# Editing a minibinder against a DUF1905 domain-containing protein

The target is a DUF1905 domain-containing protein from Actinomycetota.

Target sequence: MSAVYSFDSELWEWTSKTSWFFLDVPESDADDIEERFGRSAAGFGSVRVEVTIGSSTWQTSIFPSKEKETYVLPVKKAIRTAEQLVAGSVARVELTVIID

Starting binder sequence: SRSKAEFIRYLLRLLRGVDLYVYIIVRELLERILATDDEEEREEDIEEIRELLSYDTDKTEEVIREIRRILRQ

Modelled complex:
């Protein structure tokens, strides 16, 4: 059985010399993910996931951020363009942990 | 055996000491570069890695060189 999480999250921008965009996984979902899959995490504690927002589905990883106190989910430009997401947009996220 | 994951791990070791978000973004870009058939998207991603790593010219060029080497195989 795959583990599936559904939540709303607000897109935020990480800004330095380039801009990148993230969604936070709610703390309760993040706690469940860490408990169930944290022992099999990859580099930097990352967990591989399949993500669906609107009509877009893609594979990526989520990362435990001490700053945000949860997992952060990077959202690439192609997805943001396809789903018309900007900083401050609230996205409905379906996230499935990939095992193997 | 040599897998995409092994190549990604090798390249990411060159990023020792970088900020967490730089690491996250570069990792995502590397995975996309190796997975996509879209040359324009790939080159845009390579350039973004270059910008993120611009603080260390030698490290940046080494990472870019290795990415291009893997793509030619």

All structures and binding outcomes here are computed predictions, and none comes from an experiment.

## Y21H and E28V

The first design makes Y21H and E28V in helix 2, and in silico it performs about as well as its parent, the starting binder. Y21 lies against the target's W12, W14 and F22 and hydrogen-bonds to S65. Histidine keeps the tryptophans, loses F22 and bonds to W14 instead. V28 exchanges a hydrogen bond to target T60 for nonpolar contact with W20 and F63. The binder also shifts on the target, and gains may offset losses. Neither edit is kept.

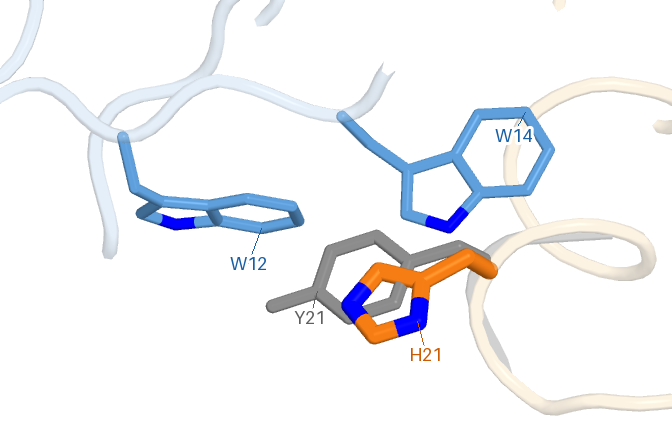
Y21H beside target W12 and W14, with the old binder laid onto the new pose, the old side chain gray, the new one orange and target residues blue. Only one of the repeated predictions is pictured each time, with dashes for its possible hydrogen bonds; the text goes by what most predictions agree on, which may be fewer bonds.

## E28T and R32D

With E28T and R32D in helix 2, the design outperforms the parent in silico. R32 holds a positive charge near the target's K76, whereas aspartate forms a salt bridge with it. T28 gives up the hydrogen bond to target T60 and rests against W20 and P74. Elsewhere, binder E31 gains a salt bridge to target R48 and a hydrogen bond to S61, and binder E41 pairs with K76. Turning repulsion into attraction plausibly helps, although neither edit is tested alone. This design becomes the parent.

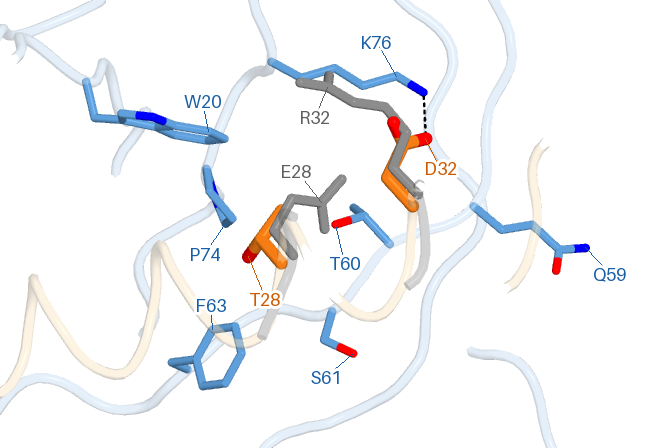
E28T and R32D with target W20, T60, P74 and K76.

## I25P

Placing I25P in helix 2 gives a design that underperforms the parent in silico. Isoleucine nestles among the target's W14, W20 and F22, while proline reaches only W20. Proline also lacks the backbone NH that a helix uses for hydrogen bonding, so it may distort the main binding helix. The parent keeps I25.

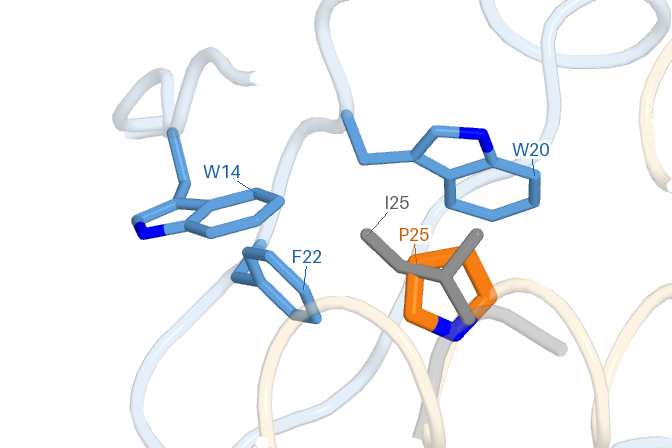
I25P among target W14, W20 and F22.

## I24L

One residue earlier, I24L underperforms in silico. The parent's isoleucine contacts the target's F22 and F63, and leucine retains only F63. The side chains are equal in size and differ in where they branch, which suggests that this site is sensitive to shape. A new salt bridge from binder D45 to target K76 apparently does not compensate, and the edit is dropped.

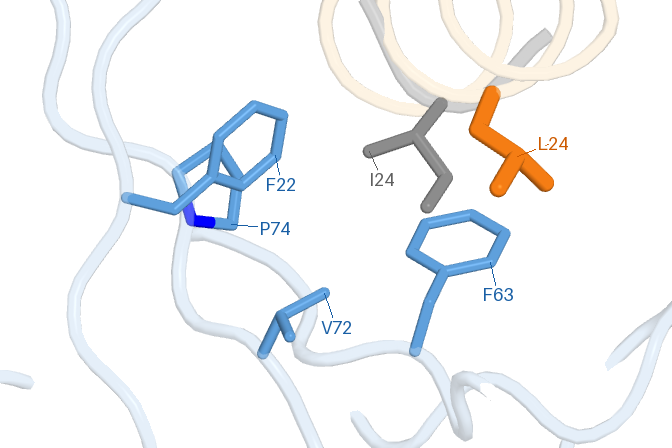
I24L with target F22, F63, V72 and P74.

## Y23R and I25E

The design carrying Y23R and I25E in helix 2 underperforms the parent in silico by a wide margin. It cannot be placed reliably on the target, so its contacts are unknown. In the parent, Y23 only grazes target F63, while I25 sits among W14, W20 and F22. The cost of stripping water from a carboxylate between those rings is a likely cause, though Y23R may contribute. Both edits are discarded.

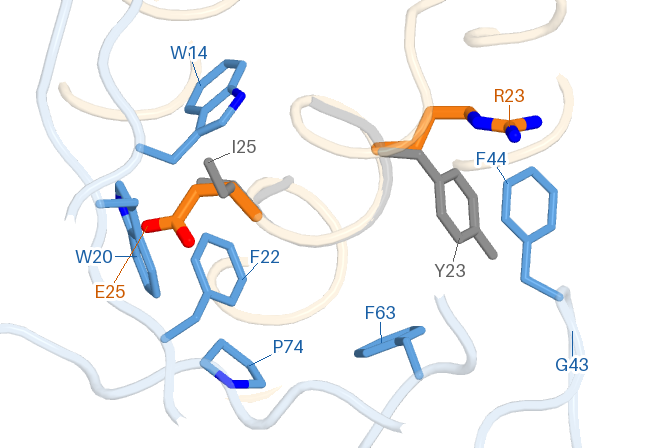
Y23R and I25E laid onto the parent's pose, near target W14, W20, F22, F44 and F63.

## E31A

E31A, further along helix 2, leaves performance in silico about level with the parent's. Glutamate forms a salt bridge with target R48 and a hydrogen bond with S61, and alanine makes no lasting contact. Binder T28 also loses target P74, and binder E41 loses K76. The polar bonds of E31 may be worth little overall because water competes for the same groups. The parent is unchanged.

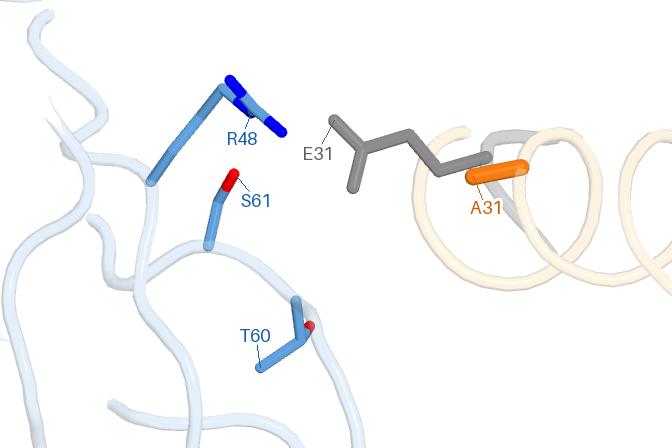
E31A opposite target R48, T60 and S61.

## Y21K and E31F

Combining Y21K and E31F in helix 2 yields a design that greatly underperforms in silico. No dependable binding arrangement emerges. The parent's Y21 meets the target's W12, W14 and F22 and hydrogen-bonds to S65 and E67, and a flexible, charged lysine is probably a poor replacement for its ring. Since E31 can give up its bonds to target R48 and S61 at little cost, suspicion falls on Y21K, but a bulky F31 could do its own harm. Neither edit is carried forward.

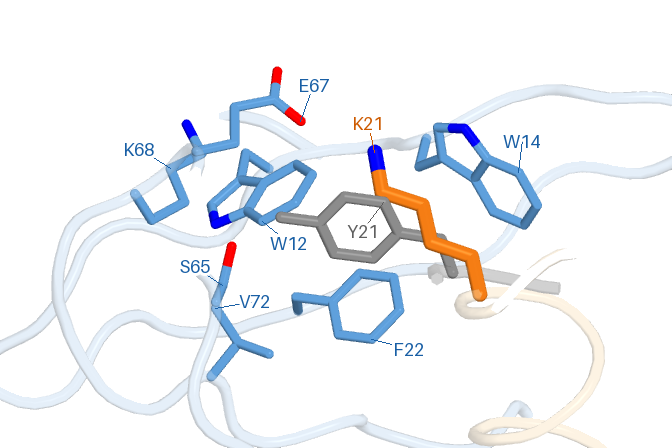
Y21K with target W12, W14, F22, S65 and E67.

## E48I

In helix 3, E48I roughly matches the parent in silico. Binder E48 lies along target W20 and hydrogen-bonds to it, whereas isoleucine merely brushes T18. Binder L52 and S54 pick up contacts with target T18 and K17, respectively, while binder E31 and E41 lose their links to S61 and K76. These changes may cancel out, and E48 stays.

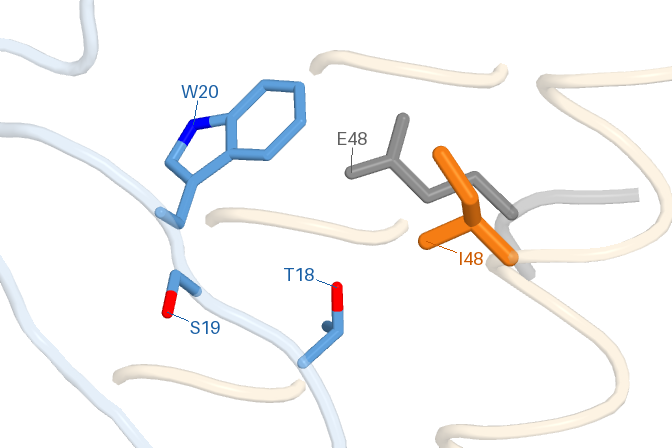
E48I beside target T18, S19 and W20.

## V22Y and Y23M

The neighbouring helix 2 edits V22Y and Y23M perform on a par with the parent in silico. Y22 preserves valine's contact with target W14 and adds a hydrogen bond to S16. M23 settles against target F44, in place of tyrosine's faint contact with F63. Binder L12 also reaches F44, but Y21 loses its hydrogen bond to target E67. The added contacts bring no clear predicted benefit, and the edits are set aside.

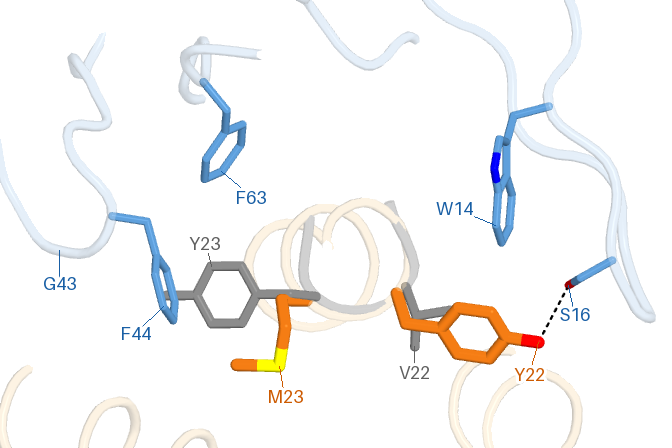
V22Y and Y23M with target W14, S16, F44 and F63.

## L20A and I25D

When helix 2 receives L20A and I25D, the design underperforms severely in silico. Its position on the target becomes uncertain. Alanine shortens a side chain that leans on target S65 in the parent, and aspartate puts a charge where isoleucine meets the target's W14, W20 and F22. The result resembles that of the design containing I25E, although a second edit again prevents firm attribution. The parent stands.

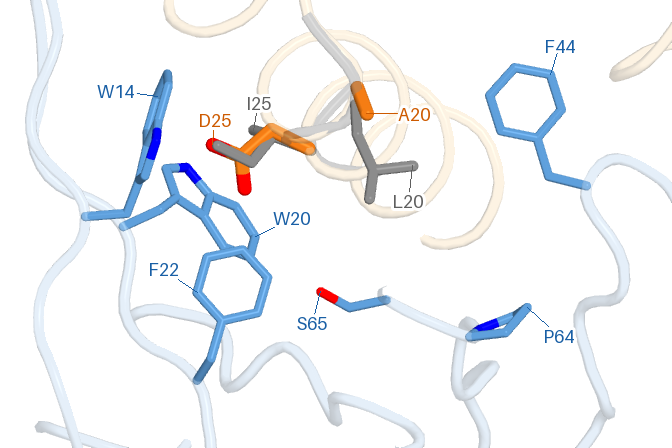
L20A and I25D laid onto the parent's pose, with target W14, W20, F22 and S65.

## I25K

Made alone, I25K underperforms the parent in silico by a large margin. No trustworthy complex is predicted, and here the loss can be assigned to position 25. Taken with the acidic variants, it suggests that the pocket formed by the target's W14, W20 and F22 accommodates neither sign of charge. The edit is rejected.

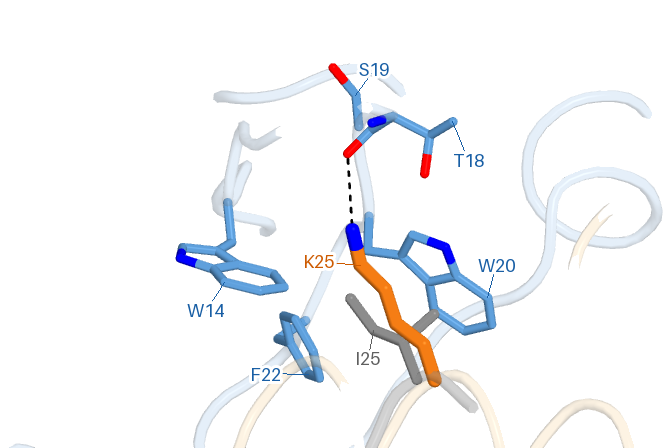
I25K with target W14, T18, W20 and F22.

## I25N

At the same position, I25N heavily underperforms the parent in silico. Asparagine is uncharged and close to isoleucine in size, yet the binder has no well-defined placement. Polarity alone therefore seems enough to disrupt this site, probably because the target's aromatic rings cannot replace the hydrogen bonds an amide makes with water. I25 is retained.

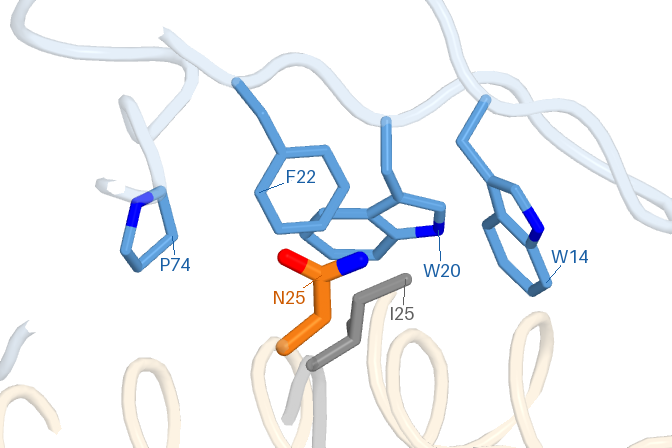
I25N with target W14, W20, F22 and P74.

## D19E and E31Q

This design pairs D19E, in the loop before helix 2, with E31Q in the helix, and it underperforms in silico. Either acid at position 19 only skims target W14. Q31 loses the bonds to target R48 and S61, and binder Y21 and E41 lose theirs to E67 and K76. Each of these losses also occurs in a design that matches the parent, so the contacts do not explain the outcome. Both edits are dropped.

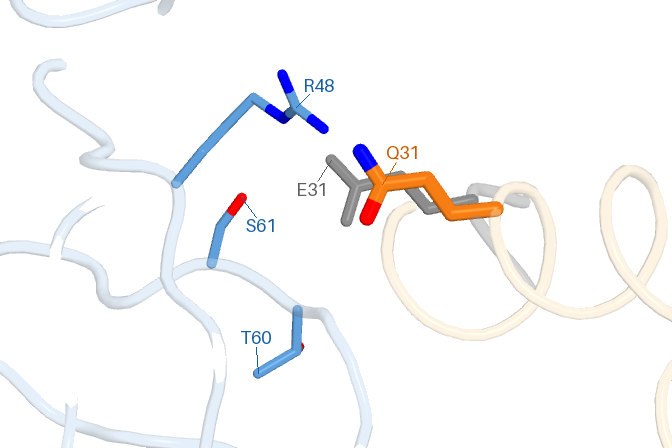
E31Q opposite target R48, T60 and S61.

## Y21A

With Y21A alone in helix 2, the design underperforms drastically in silico. Alanine removes both the ring that meets the target's W12, W14 and F22 and the hydroxyl available for bonding near S65 and E67, and the binder no longer docks convincingly. Histidine is tolerated here in the first design, alongside E28V, so the ring may matter more than the hydroxyl. The parent keeps Y21.

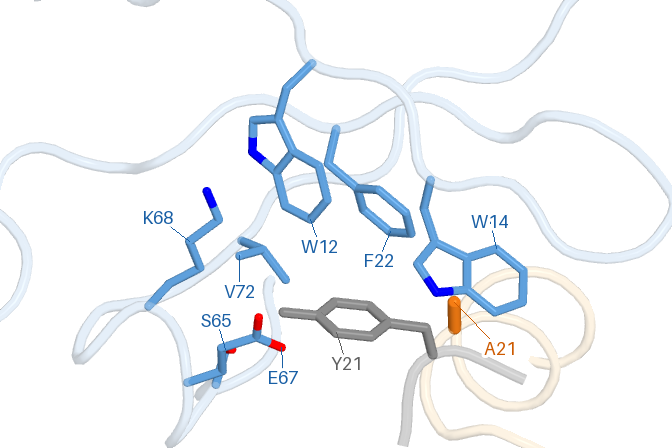
Y21A with target W12, W14, F22, S65 and E67.

## I25V and R27T

Together, I25V and R27T in helix 2 hold about even with the parent in silico. V25 keeps target W20 but no longer reaches W14 or F22. T27 stays against target F63 and gives up arginine's hydrogen bond to S46. A smaller nonpolar residue thus appears acceptable at position 25, at least in this pairing. Proline loses the same aromatic contacts and fares worse, which supports a backbone explanation for I25P. Neither edit is adopted.

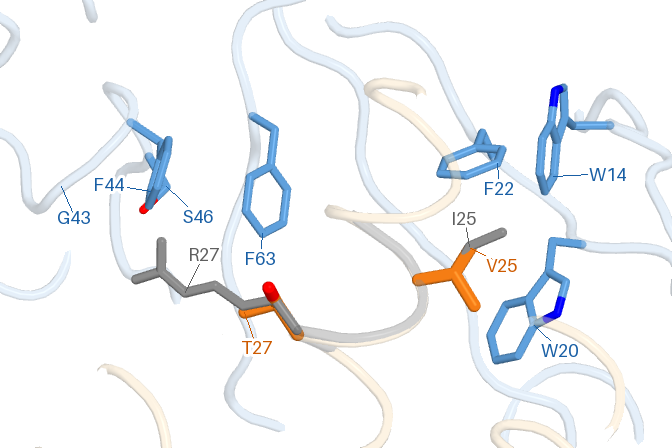
I25V and R27T with target W14, W20, F22, S46 and F63.

## Y23E

The helix 2 edit Y23E outperforms the parent in silico. Tyrosine has only a glancing contact with target F63, and glutamate has no persistent partner, so direct contacts do not account for the gain. Elsewhere, binder L12 meets target F44, Y21 rests against target E67, and S54 hydrogen-bonds to target K17, while binder D32 and E41 lose their salt bridges to K76. Removing the ring may let the binder settle differently around F44. This design becomes the parent.

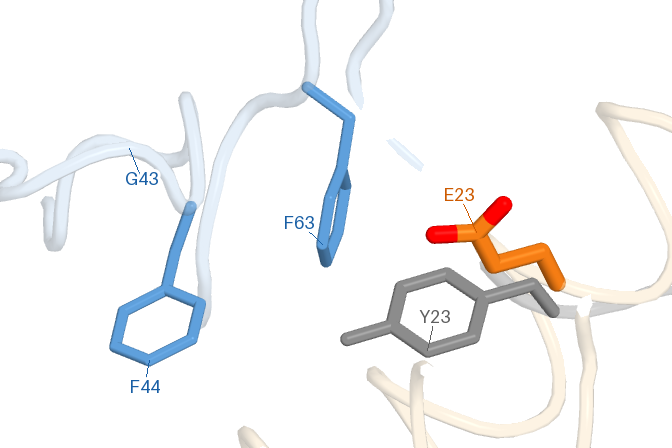
Y23E near target G43, F44 and F63.

## Y55D

In the loop after helix 3, Y55D gives a design that outperforms its parent in silico. Tyrosine scarcely reaches the target's K17, whereas aspartate forms a salt bridge with it. Binder D32 recovers its bridge to target K76 and T28 gains contact with target W20, though S54 loses its hydrogen bond to K17. Charge complementarity with that loop lysine is the simplest explanation. The edit is carried forward into a new parent.

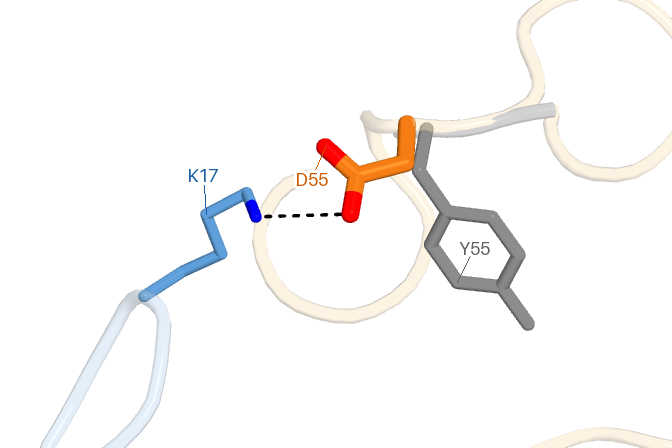
Y55D beside target K17.

## E51G

Introducing E51G into helix 3 makes the design underperform in silico. Glutamate lies against target T18, and glycine manages only a slight contact with K17. Binder I8, L12 and R27 also lose contacts with target F44, with R27 bonding to S46 instead. Glycine favors helices poorly, so a loosened helix 3 may add to the cost of the missing side chain. The edit is not kept.

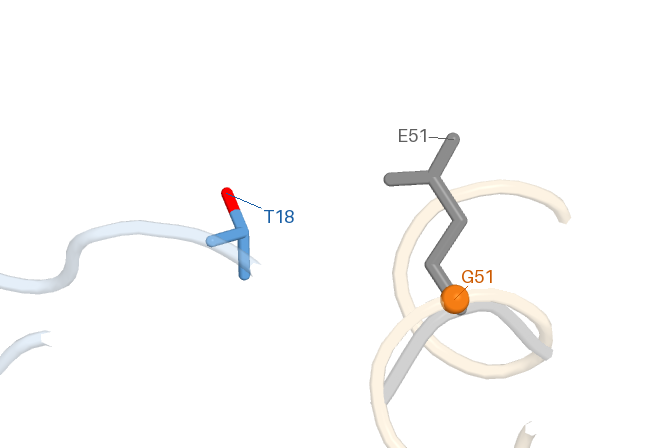
E51G beside target T18.

## The resulting design

The best design carries Y23E, E28T, R32D and Y55D. It far outperforms the starting binder in silico, and its interface is predicted with confidence.

Final sequence: SRSKAEFIRYLLRLLRGVDLYVEIIVRTLLEDILATDDEEEREEDIEEIRELLSDDTDKTEEVIREIRRILRQ

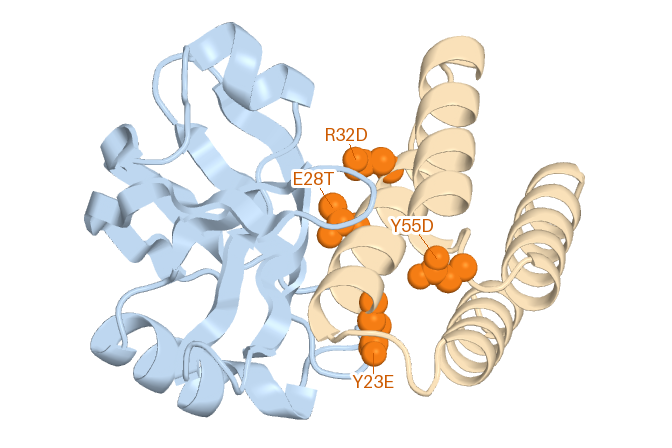
The final complex, with the target pale blue, the binder pale orange and side chains that differ from the start shown as orange spheres.

## What this target wants from a binder

The predictions favor a helix that presents a nonpolar face to the target's W12, W14, W20, F22 and F63. Binder positions 21, 24 and 25 carry this interface. Position 21 appears to need an aromatic ring, position 24 prefers isoleucine to leucine, and position 25 suits a branched aliphatic residue, either isoleucine or possibly valine. Binder V22, T28 and L29 extend that face, while I8, R9 and L12 of helix 1 cover target F44.

Around this core, the predictions favor acids opposite the target's lysines: D55 facing K17, and D32, introduced together with T28, facing K76. Glutamate is preferred to tyrosine at binder position 23 despite having no steady partner, and the polar bonds of binder E31 and E48 appear dispensable. The predictions argue against polar or charged residues at position 25, loss of the ring at 21, and helix-weakening residues such as proline at 25 or glycine at 51. A positive charge next to target K76 is probably also best avoided.